# Reading an antibody interface on an Imm35-domain protein

The surface covered here is a compact patch where several arginines crowd around a few greasy residues, with acidic side chains at the edges. It belongs to an Immunity protein 35 domain-containing protein, and the binder is an antibody Fv whose VH and VL share the patch. Everything below, structures and outcomes alike, is a structural model's prediction: plausible, but not tested in a laboratory.

Target sequence: MDQDIVMRARVMLLSANRRVVRGVEGLWIYRILTRVEPEAYGSKLAYVLVEASTSPLVRDLPERRMALLDEAVAVATALSPANPFRDKVLARALAAKRRELEGPPSAS

Starting design: VH: QVQLQQSGAELVKPGASVKLSCKASGYASTSRYAYWVKQRPGQGLEWIGEINTYSDKTNFNEKFKSKATLTVDKSSSTAYMQLSSLTSEDSAVYYCTRNFTKGYWGQGTLVTVSA VL: DIQMTQSPASLSVSVGETVTITCRASENVYGDLAWYQQKQGKSPQLLVYAISTLADGVPSRFSGSGSGTQYSLKINSLQSEDFGSYYCQHIYEPPFTFGGGTKLEIK

Backbone model:
Amino acid sequence: MDQDIVMRARVMLLSANRRVVRGVEGLWIYRILTRVEPEAYGSKLAYVLVEASTSPLVRDLPERRMALLDEAVAVATALSPANPFRDKVLARALAAKRRELEGPPSAS
Amino acid sequence: QVQLQQSGAELVKPGASVKLSCKASGYASTSRYAYWVKQRPGQGLEWIGEINTYSDKTNFNEKFKSKATLTVDKSSSTAYMQLSSLTSEDSAVYYCTRNFTKGYWGQGTLVTVSA
Amino acid sequence: DIQMTQSPASLSVSVGETVTITCRASENVYGDLAWYQQKQGKSPQLLVYAISTLADGVPSRFSGSGSGTQYSLKINSLQSEDFGSYYCQHIYEPPFTFGGGTKLEIK
């Protein structure tokens, strides 16, 4: 991992001044930071991936929504069983994936 | 190869209503949301609102919430916007749009409100 | 509602020059931002979404950048077909407001 890109991600995280950075920026930050500190950032990455699957950006991109949800499940599954957030973010990701596989709500 | 085809120009009197249509075809007809945008002559773009084509749920810019009504006919892939209680401030071109990554825009419908 | 402040309001530039247009959001939009070009008498056309992703068919002389509340559209080596109006739009949460626009004129 390039140390300059990791430092840039840390600076962006601090500059956002938010508990959780969302959207395109959040994905970029947490993917980078999870690679170097998986137990510290993996739960936030899993959380933001599920949120991104509902973004206006992917409203018309079902394959991208599923890819984001698959990544969320994988990231959450890779967390240590001792991680206090693992079960919550994994359950949330699996529920979102189940909803995506069922398709849009019934119109009737 | 038009993906969004809008209805023709409208000349209407103050106080009347008008219903604009936007028919989606091809890939645009699969979009889950339809959006509407206003542009007065020589002015910028104003986002009016959106409708979910499955659930019929809407969100509006507060400025337009009492002015515009959005509906969709799923069988014809046609979105509608009704503008009520028309005034000269409503004279504009109205665009329908779909899909933020493909950027489908209709050709626009000119509405002129004139006594 | 998130307000988008776009600058400059207009530019007069020559073919071949490099242009930068900026857009400032009143709140963080986290890179969920698009840029549009509108030529006189025509519908807007998508140029860039998600900060820096070019829409299909958009020439590589267009580029987007930014983060947080401040975003830019850059046009390198301006061509005669690039004159018109440019708008930013955030697509973070409704209402998806537009910037006030930038009119790009030849001179």

Residues are numbered sequentially along each chain shown, not by an antibody scheme.

On the target, R18, R22 and G23 lie in a loop, V24 and E25 begin a helical stretch, and a second loop runs from S55 to L61. In the starting design, VH centers on target R59: E50 forms a salt bridge with it, Y35 hydrogen-bonds to it, and Y33 rests against it. VL reaches the rest, with Y30 beside R18 and R22, I91 against L57, and F96 against P56 and R59. This design is the first incumbent; a variant that ranks higher replaces it.

## 1. VL positions 31 and 49

What happens with G to T at position 31 in CDR-L1 and Y to R at position 49 in the VL framework? The design ranks far lower than the incumbent, which stays. G31 lightly meets target V24 and E25, and Y49 brushes L57. With both swaps the model finds no reliable placement, so no new contacts can be read. One possible reason is that R49 brings positive charge to a patch already rich in arginine.

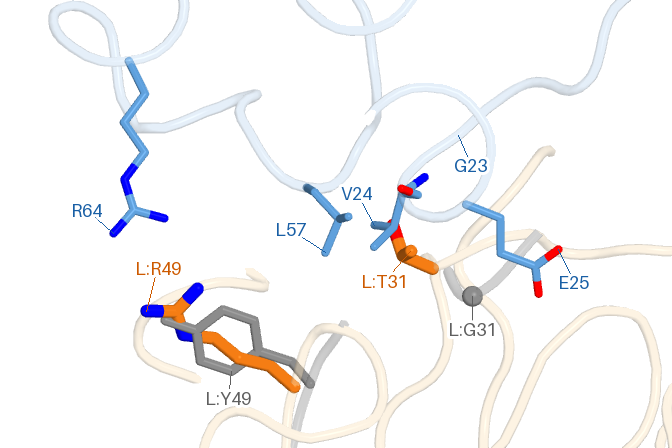
VL G31T and Y49R in orange, laid onto the earlier pose with the old side chains in gray, near target V24, E25, L57 and R64 in blue. Dashes in these pictures mark polar contacts in a single prediction; only those that persist from model to model count as bonds in the text.

## 2. VH positions 99 and 100, VL position 92

Can the CDR-H3 swaps N to E at position 99 and F to N at position 100 work alongside Y to W at position 92 in CDR-L3? By the model, this design is far less likely to bind, and the incumbent remains. Before the swaps, N99 sits against target D60, F100 lies on P56, and Y92 hydrogen-bonds to R22. Afterwards the model cannot settle the complex. Perhaps E99 is repelled by D60, since both are acidic, but the three swaps are not separated.

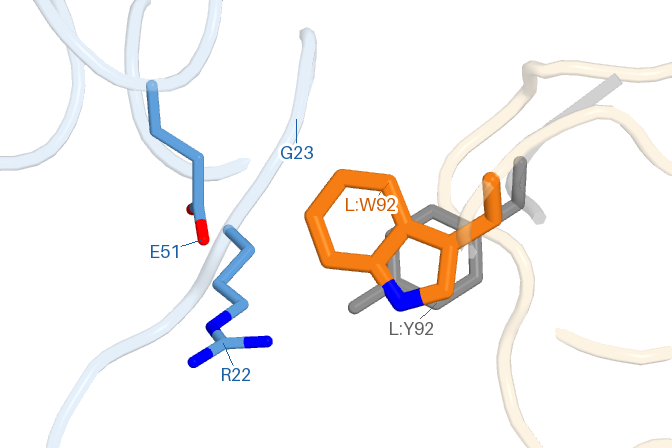
VL Y92W, with target R22, G23 and E51.

## 3. VH position 33, VL position 91

Does the interface accept Y to I at position 33 in CDR-H1 together with I to P at position 91 in CDR-L3? It comes out far behind in the prediction, and the incumbent holds. Y33 lies against target R59, and I91 against L57; neither contact can be traced in the variant, whose placement is uncertain. Isoleucine lacks the aromatic ring that tyrosine offers an arginine, which may contribute.

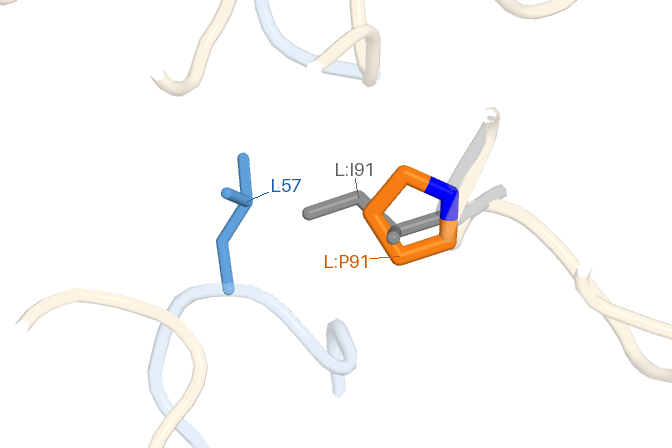
VL I91P, laid onto the earlier pose, with target L57.

## 4. VH position 102, VL position 32

What do K to R at position 102 in CDR-H3 and D to Y at position 32 in CDR-L1 do together? The predicted effect is positive, and this design becomes the incumbent. Position 102 has no steady target contact before or after. At position 32, the aspartate only grazes target G23, V24, S55 and L57, while the tyrosine lies firmly against all four. A large aromatic probably suits V24 and L57 better than a small charged group. Nearby, VH T101 gains contact with L57 and VL A50 with V24, while VH N99 loses D60. The pair is still untested as separate swaps.

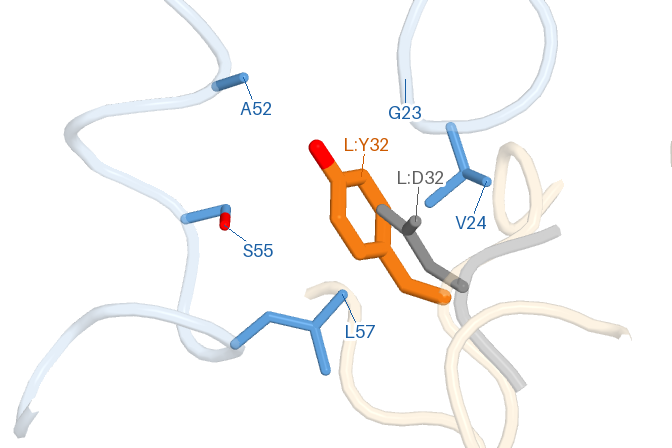
VL D32Y, with target G23, V24, A52, S55 and L57.

## 5. VH position 101, VL position 31

Is there space for T to W at position 101 in CDR-H3 and G to Y at position 31 in CDR-L1? The design ranks far lower, so both swaps are dropped. In the incumbent, T101 touches target L57 and L61, and G31 just meets V24. The model gives no dependable placement for the variant. Both new side chains are much larger than the old ones, so crowding is a reasonable suspicion.

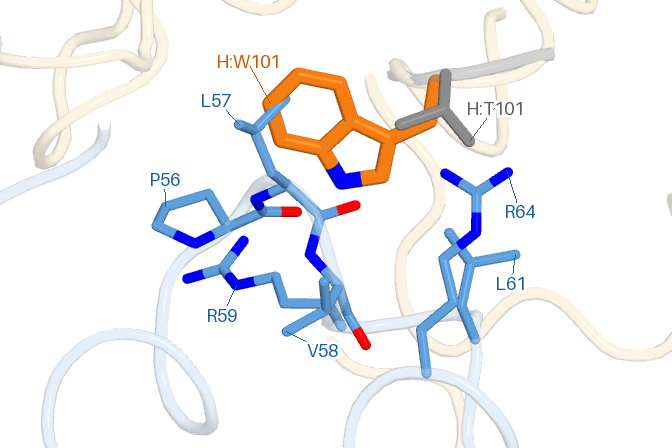
VH T101W, laid onto the earlier pose, with target residues including L57, R59, L61 and R64.

## 6. VH positions 33 and 101, VL position 91

How does the incumbent respond to Y to D at position 33, T to I at position 101, both in VH, and I to L at position 91 in VL? By the model it becomes far less likely to bind, and it stays unmodified. Y33 rests on target R59 and its backbone hydrogen-bonds to D60; T101 meets L57 and L61; I91 meets L57. None of these can be followed into the variant's uncertain placement. Aspartate could attract R59 by charge, but it has no ring to lay against it, which may matter more.

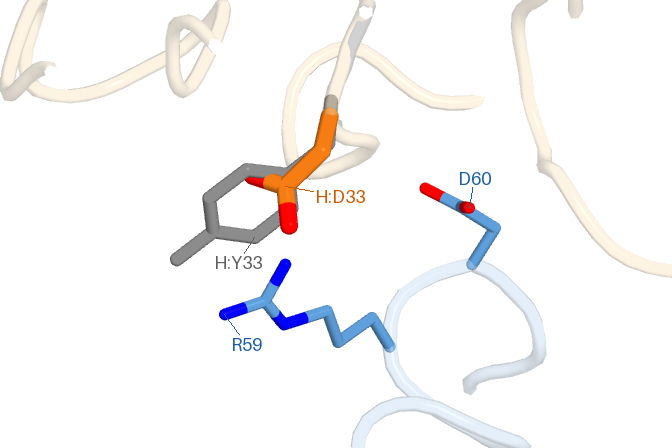
VH Y33D, laid onto the earlier pose, with target R59 and D60.

## 7. VL positions 31, 49 and 91

Could three VL swaps, G to M at position 31, Y to E at position 49 and I to F at position 91, improve the light chain's side? The predicted effect is strongly negative, and the incumbent is kept. G31 has only slight contact with target V24, Y49 lightly meets L57 and R64, and I91 sits on L57. The variant has no trustworthy placement. Methionine is far bulkier than glycine, which may be a problem at position 31, though the other two swaps could equally be responsible.

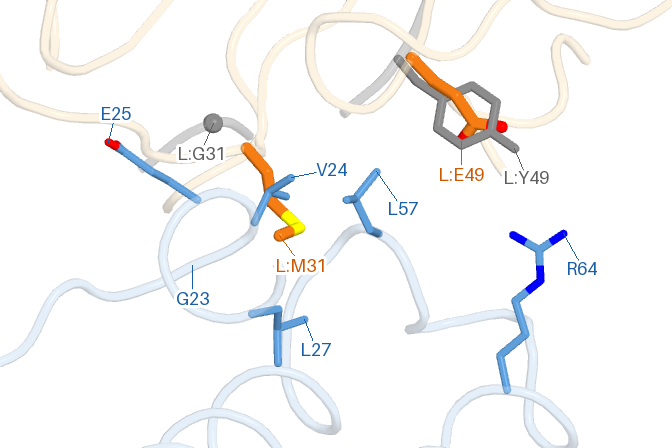
VL G31M and Y49E, laid onto the earlier pose, with target residues including V24, E25, L57 and R64.

## 8. VH positions 33 and 101, VL position 91

What if VH takes Y to S at position 33 and T to D at position 101, while VL takes I to P at position 91? This design comes out plainly behind, and the incumbent stands. Here the model does place the complex. S33 still touches target R59 and hydrogen-bonds to it, but D101 loses L57, keeps L61 and comes near D60, while P91 has only faint contact with P56 and L57. VH N99 gains a hydrogen bond to D60, and VL A50 loses V24. Repulsion between D101 and D60 is one likely cost.

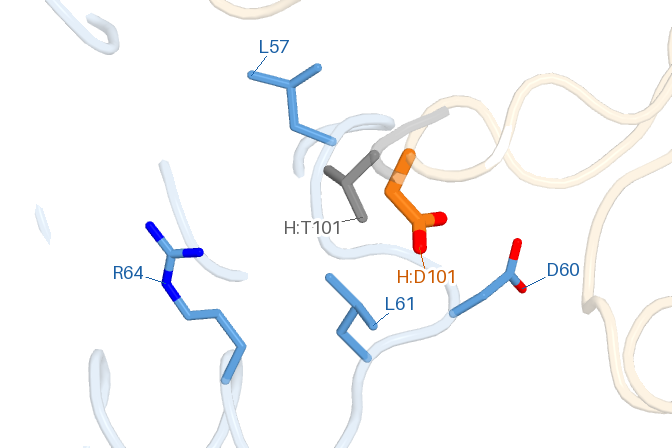
VH T101D, with target L57, D60, L61 and R64.

## 9. VL position 30

What does Y to D at position 30 in CDR-L1 do by itself? It ranks higher and becomes the incumbent. The tyrosine lies against target R22 and shares a backbone-to-backbone hydrogen bond with V24. The aspartate keeps both contacts and adds a salt bridge with R18. As this is the only swap, the predicted gain belongs to it, and the attraction between opposite charges is a natural explanation.

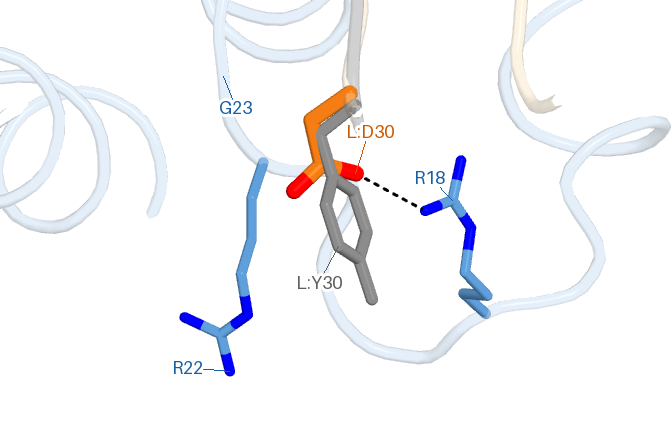
VL Y30D, with target R18, R22 and G23.

## 10. VH positions 32 and 33, VL position 91

Can CDR-H1 take R to G at position 32 and Y to S at position 33, with I to N at position 91 in VL? The design is far less likely to bind, by the model, and the incumbent continues. R32 hydrogen-bonds to target D60 through its backbone while its side chain sits near the like-charged R65; Y33 lies on R59, and I91 on L57. The variant cannot be placed with confidence. Polar asparagine is a poorer match than isoleucine for L57, a possible part of the loss.

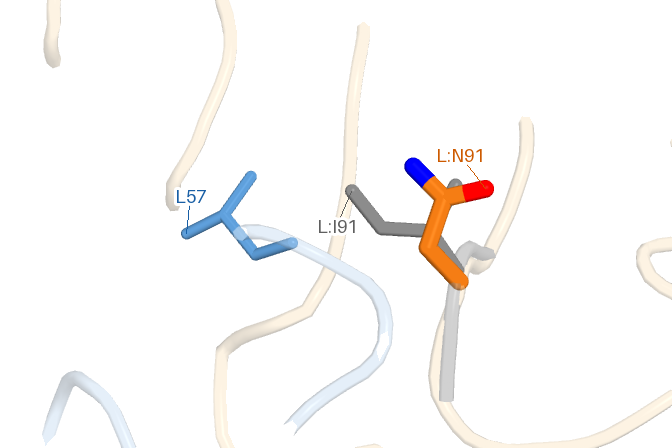
VL I91N, laid onto the earlier pose, with target L57.

## 11. VH position 28

Does A to T at position 28 in CDR-H1 matter? The prediction is essentially level, so the incumbent keeps its alanine. Neither residue has a steady contact with the target, which fits the flat result. Small shifts appear elsewhere: VH T30 reaches target P62, R32 reaches P104, R102 comes near the like-charged R64, and VL I91 loses L57.

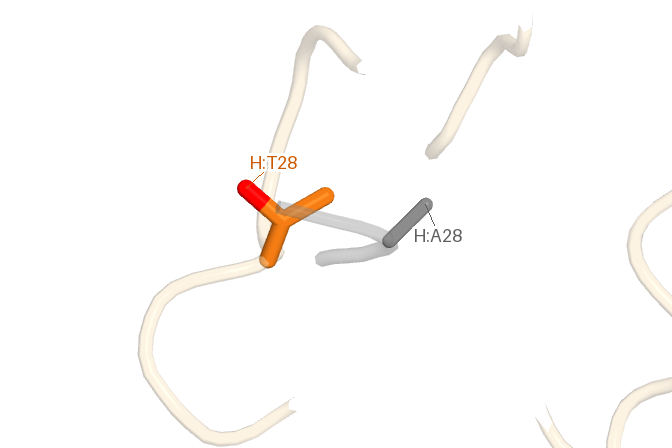
VH A28T, with the old binder laid onto the new pose and no target residue close enough to be drawn.

## 12. VH position 31, VL positions 91 and 93

What follows from S to D at position 31 in CDR-H1, with I to V at position 91 and E to K at position 93 in CDR-L3? The design comes out ahead and takes over as the incumbent. Its contacts do not explain why. D31 still lies against target D60, now with two like charges close together; V91 has a weaker hold on P56 and L57 than I91 had on L57; and position 93 has no steady contact either way. VL Y49 does gain contact with L57. The benefit cannot be assigned to any one swap.

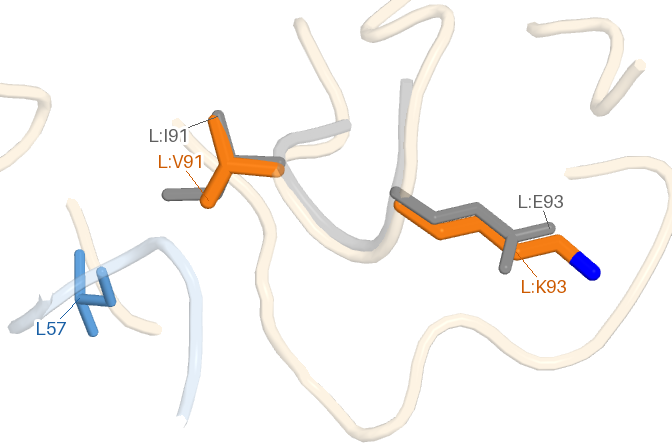
VL I91V and E93K, with target L57.

## 13. VL positions 30 and 32

Can CDR-L1 take D to E at position 30 and Y to D at position 32? The design ranks far lower, and the incumbent stays. E30 keeps the salt bridge with target R18, the contact with R22 and the backbone bonding to V24, even extending it to E25. D32, however, keeps only L57 and gives up G23, V24 and S55, while VL Y49 loses both L57 and its hydrogen bond to R64. The lost tyrosine surface is the likelier cause, though the swaps are not tested apart.

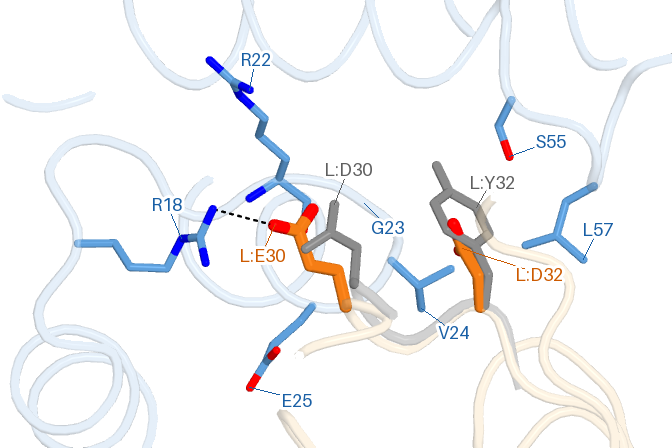
VL D30E and Y32D, with target residues including R18, R22, V24, S55 and L57.

## 14. VL position 50

Would A to F at position 50 in CDR-L2 help? Alone, this swap makes the design far less likely to bind, by the model, so alanine remains. The listed contacts do not show why: F50 keeps target V24 and adds L57, and VH F100 and VL V91 also reach L57, while Y49 leaves it. Phenylalanine's bulk may strain the fit in ways a contact list misses.

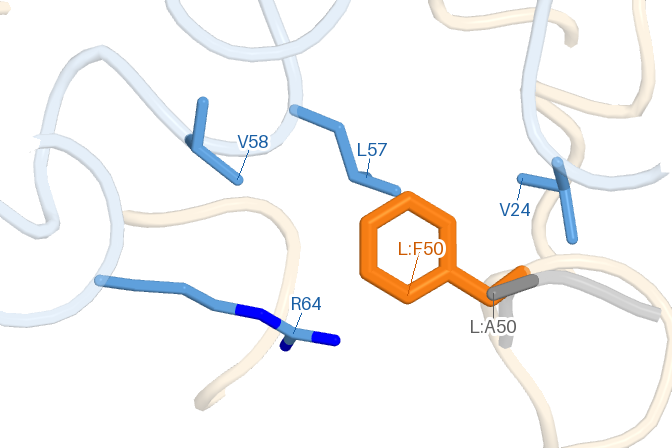
VL A50F, with target V24, L57, V58 and R64.

## 15. VH position 100

Is the aromatic ring needed when F becomes L at position 100 in CDR-H3? Apparently not: the design is predicted to be about equal to the incumbent, which is retained. Both side chains rest on target P56, and since both are apolar, their similar standing makes sense. In the variant, VL V91 also gains L57 and F96 gains R59, with no clear benefit.

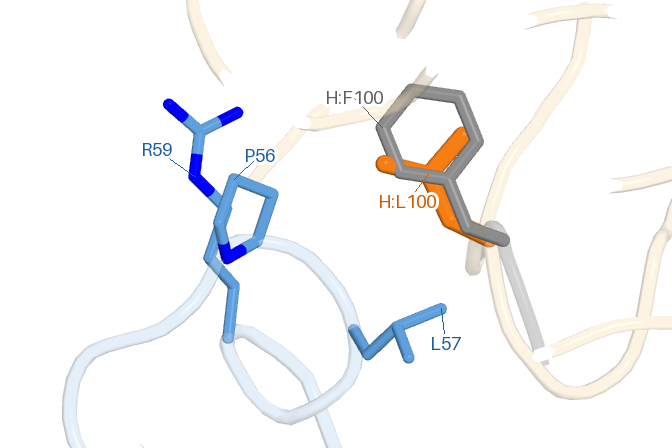
VH F100L, with target P56, L57 and R59.

## 16. VL positions 30 and 49

What if VL takes D to R at position 30 and Y to W at position 49? The predicted effect is strongly negative, and the incumbent is unchanged. D30 forms the salt bridge with target R18 and lies against R22, while Y49 touches L57 and hydrogen-bonds to R64. The variant's placement is unreliable. Arginine would turn attraction to R18 into repulsion, a probable contributor.

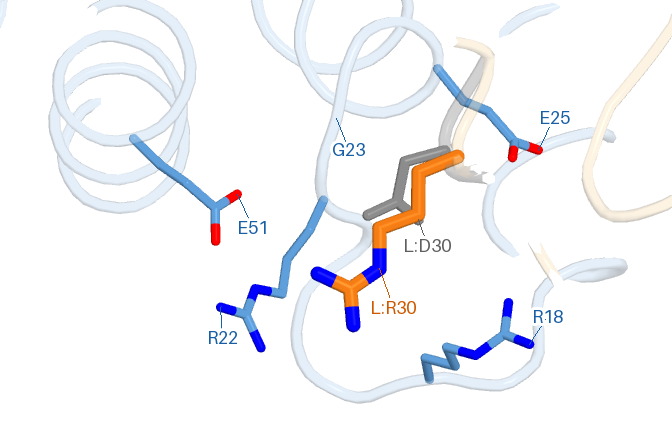
VL D30R, with target residues including R18, R22 and E25.

## 17. VH position 55, VL positions 30 and 31

How does the incumbent fare with S to V at position 55 in CDR-H2, and D to N at position 30 and G to L at position 31 in CDR-L1? It falls far behind in the prediction, so none is adopted. S55 has no steady target contact, D30 holds R18 and R22, and G31 skims V24. The model no longer places the complex reliably. Asparagine has no charge with which to keep the salt bridge, one likely factor among three swaps.

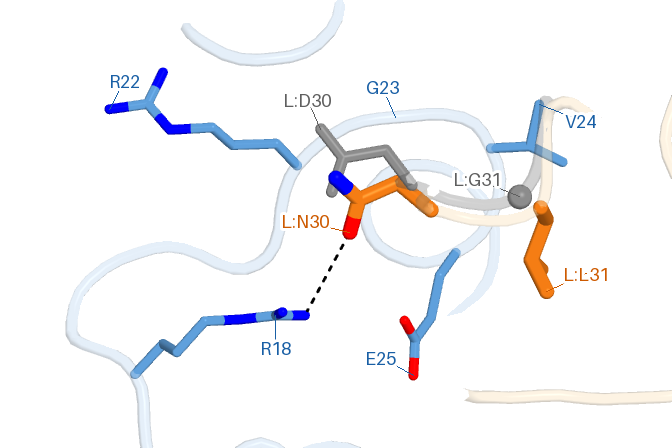
VL D30N and G31L, with target R18, R22, G23, V24 and E25.

## 18. VH position 33, VL position 50

Can Y to R at position 33 in CDR-H1 join A to N at position 50 in CDR-L2? The pair ranks far lower, and the incumbent survives. Y33 rests on target R59 and A50 on V24, but the variant has no dependable placement to compare. Arginine facing R59 would set two positive charges together, which may explain part of the drop.

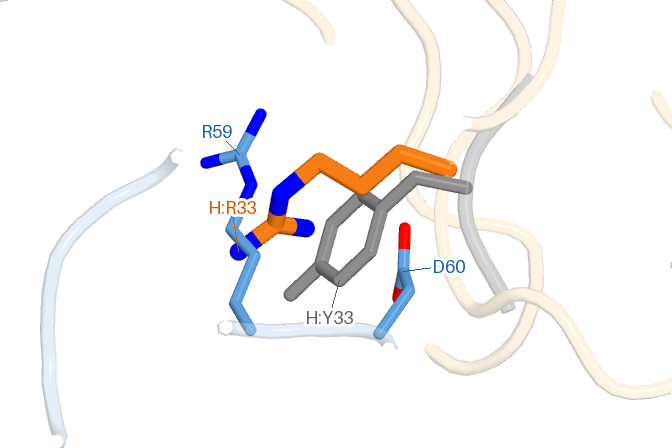
VH Y33R, with target R59 and D60.

## The best design and what this target wants

The overall best is the design from section 12. It carries S31D and K102R in VH, and Y30D, D32Y, I91V and E93K in VL, and it is predicted to rank far above the starting design.

Best design: VH: QVQLQQSGAELVKPGASVKLSCKASGYASTDRYAYWVKQRPGQGLEWIGEINTYSDKTNFNEKFKSKATLTVDKSSSTAYMQLSSLTSEDSAVYYCTRNFTRGYWGQGTLVTVSA VL: DIQMTQSPASLSVSVGETVTITCRASENVDGYLAWYQQKQGKSPQLLVYAISTLADGVPSRFSGSGSGTQYSLKINSLQSEDFGSYYCQHVYKPPFTFGGGTKLEIK

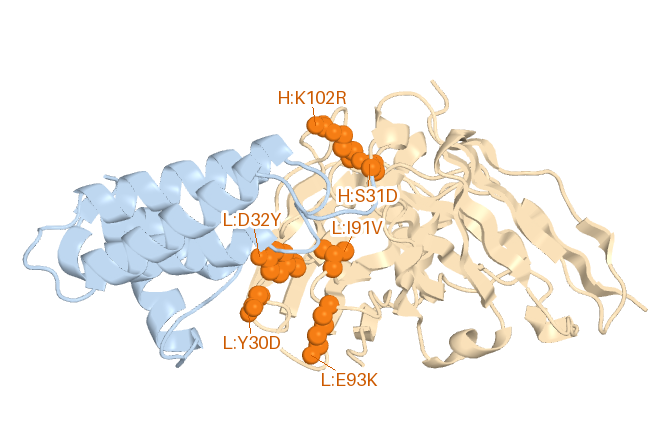
The whole final complex, with the target in pale blue, the binder in pale orange, and the side chains that differ from the start as orange spheres.

The predictions favor an acidic side chain at VL position 30, facing target R18 and R22. Aspartate helps on its own; glutamate keeps the salt bridge, though its design fails alongside another swap. Arginine and asparagine appear only in losing combinations. At VL position 32, a broad aromatic against G23, V24, S55 and L57 looks favorable, again with the caution that its swaps came in pairs.

Around R59, the model keeps VH E50 for charge, Y35 for a hydrogen bond and Y33 for its ring. The first two are never varied, while every replacement at position 33 loses in company with other swaps. VH position 100 needs an apolar side chain for P56, and leucine serves about as well as phenylalanine.

Small residues look safest where the chains fit closely. At VL position 50, phenylalanine alone is strongly unfavorable. At VL position 31, every replacement for glycine is larger and every one loses, though never alone. VL Y49, which meets L57 and R64, and VH T101, which meets L57 and L61, are also best left as they are, with the same doubt.

Above all, the predictions advise against adding positive charge beside the target's arginines or trading away greasy contact with V24, P56 and L57. Acidic residues near D60 call for care rather than a ban, since D31 is part of the best design.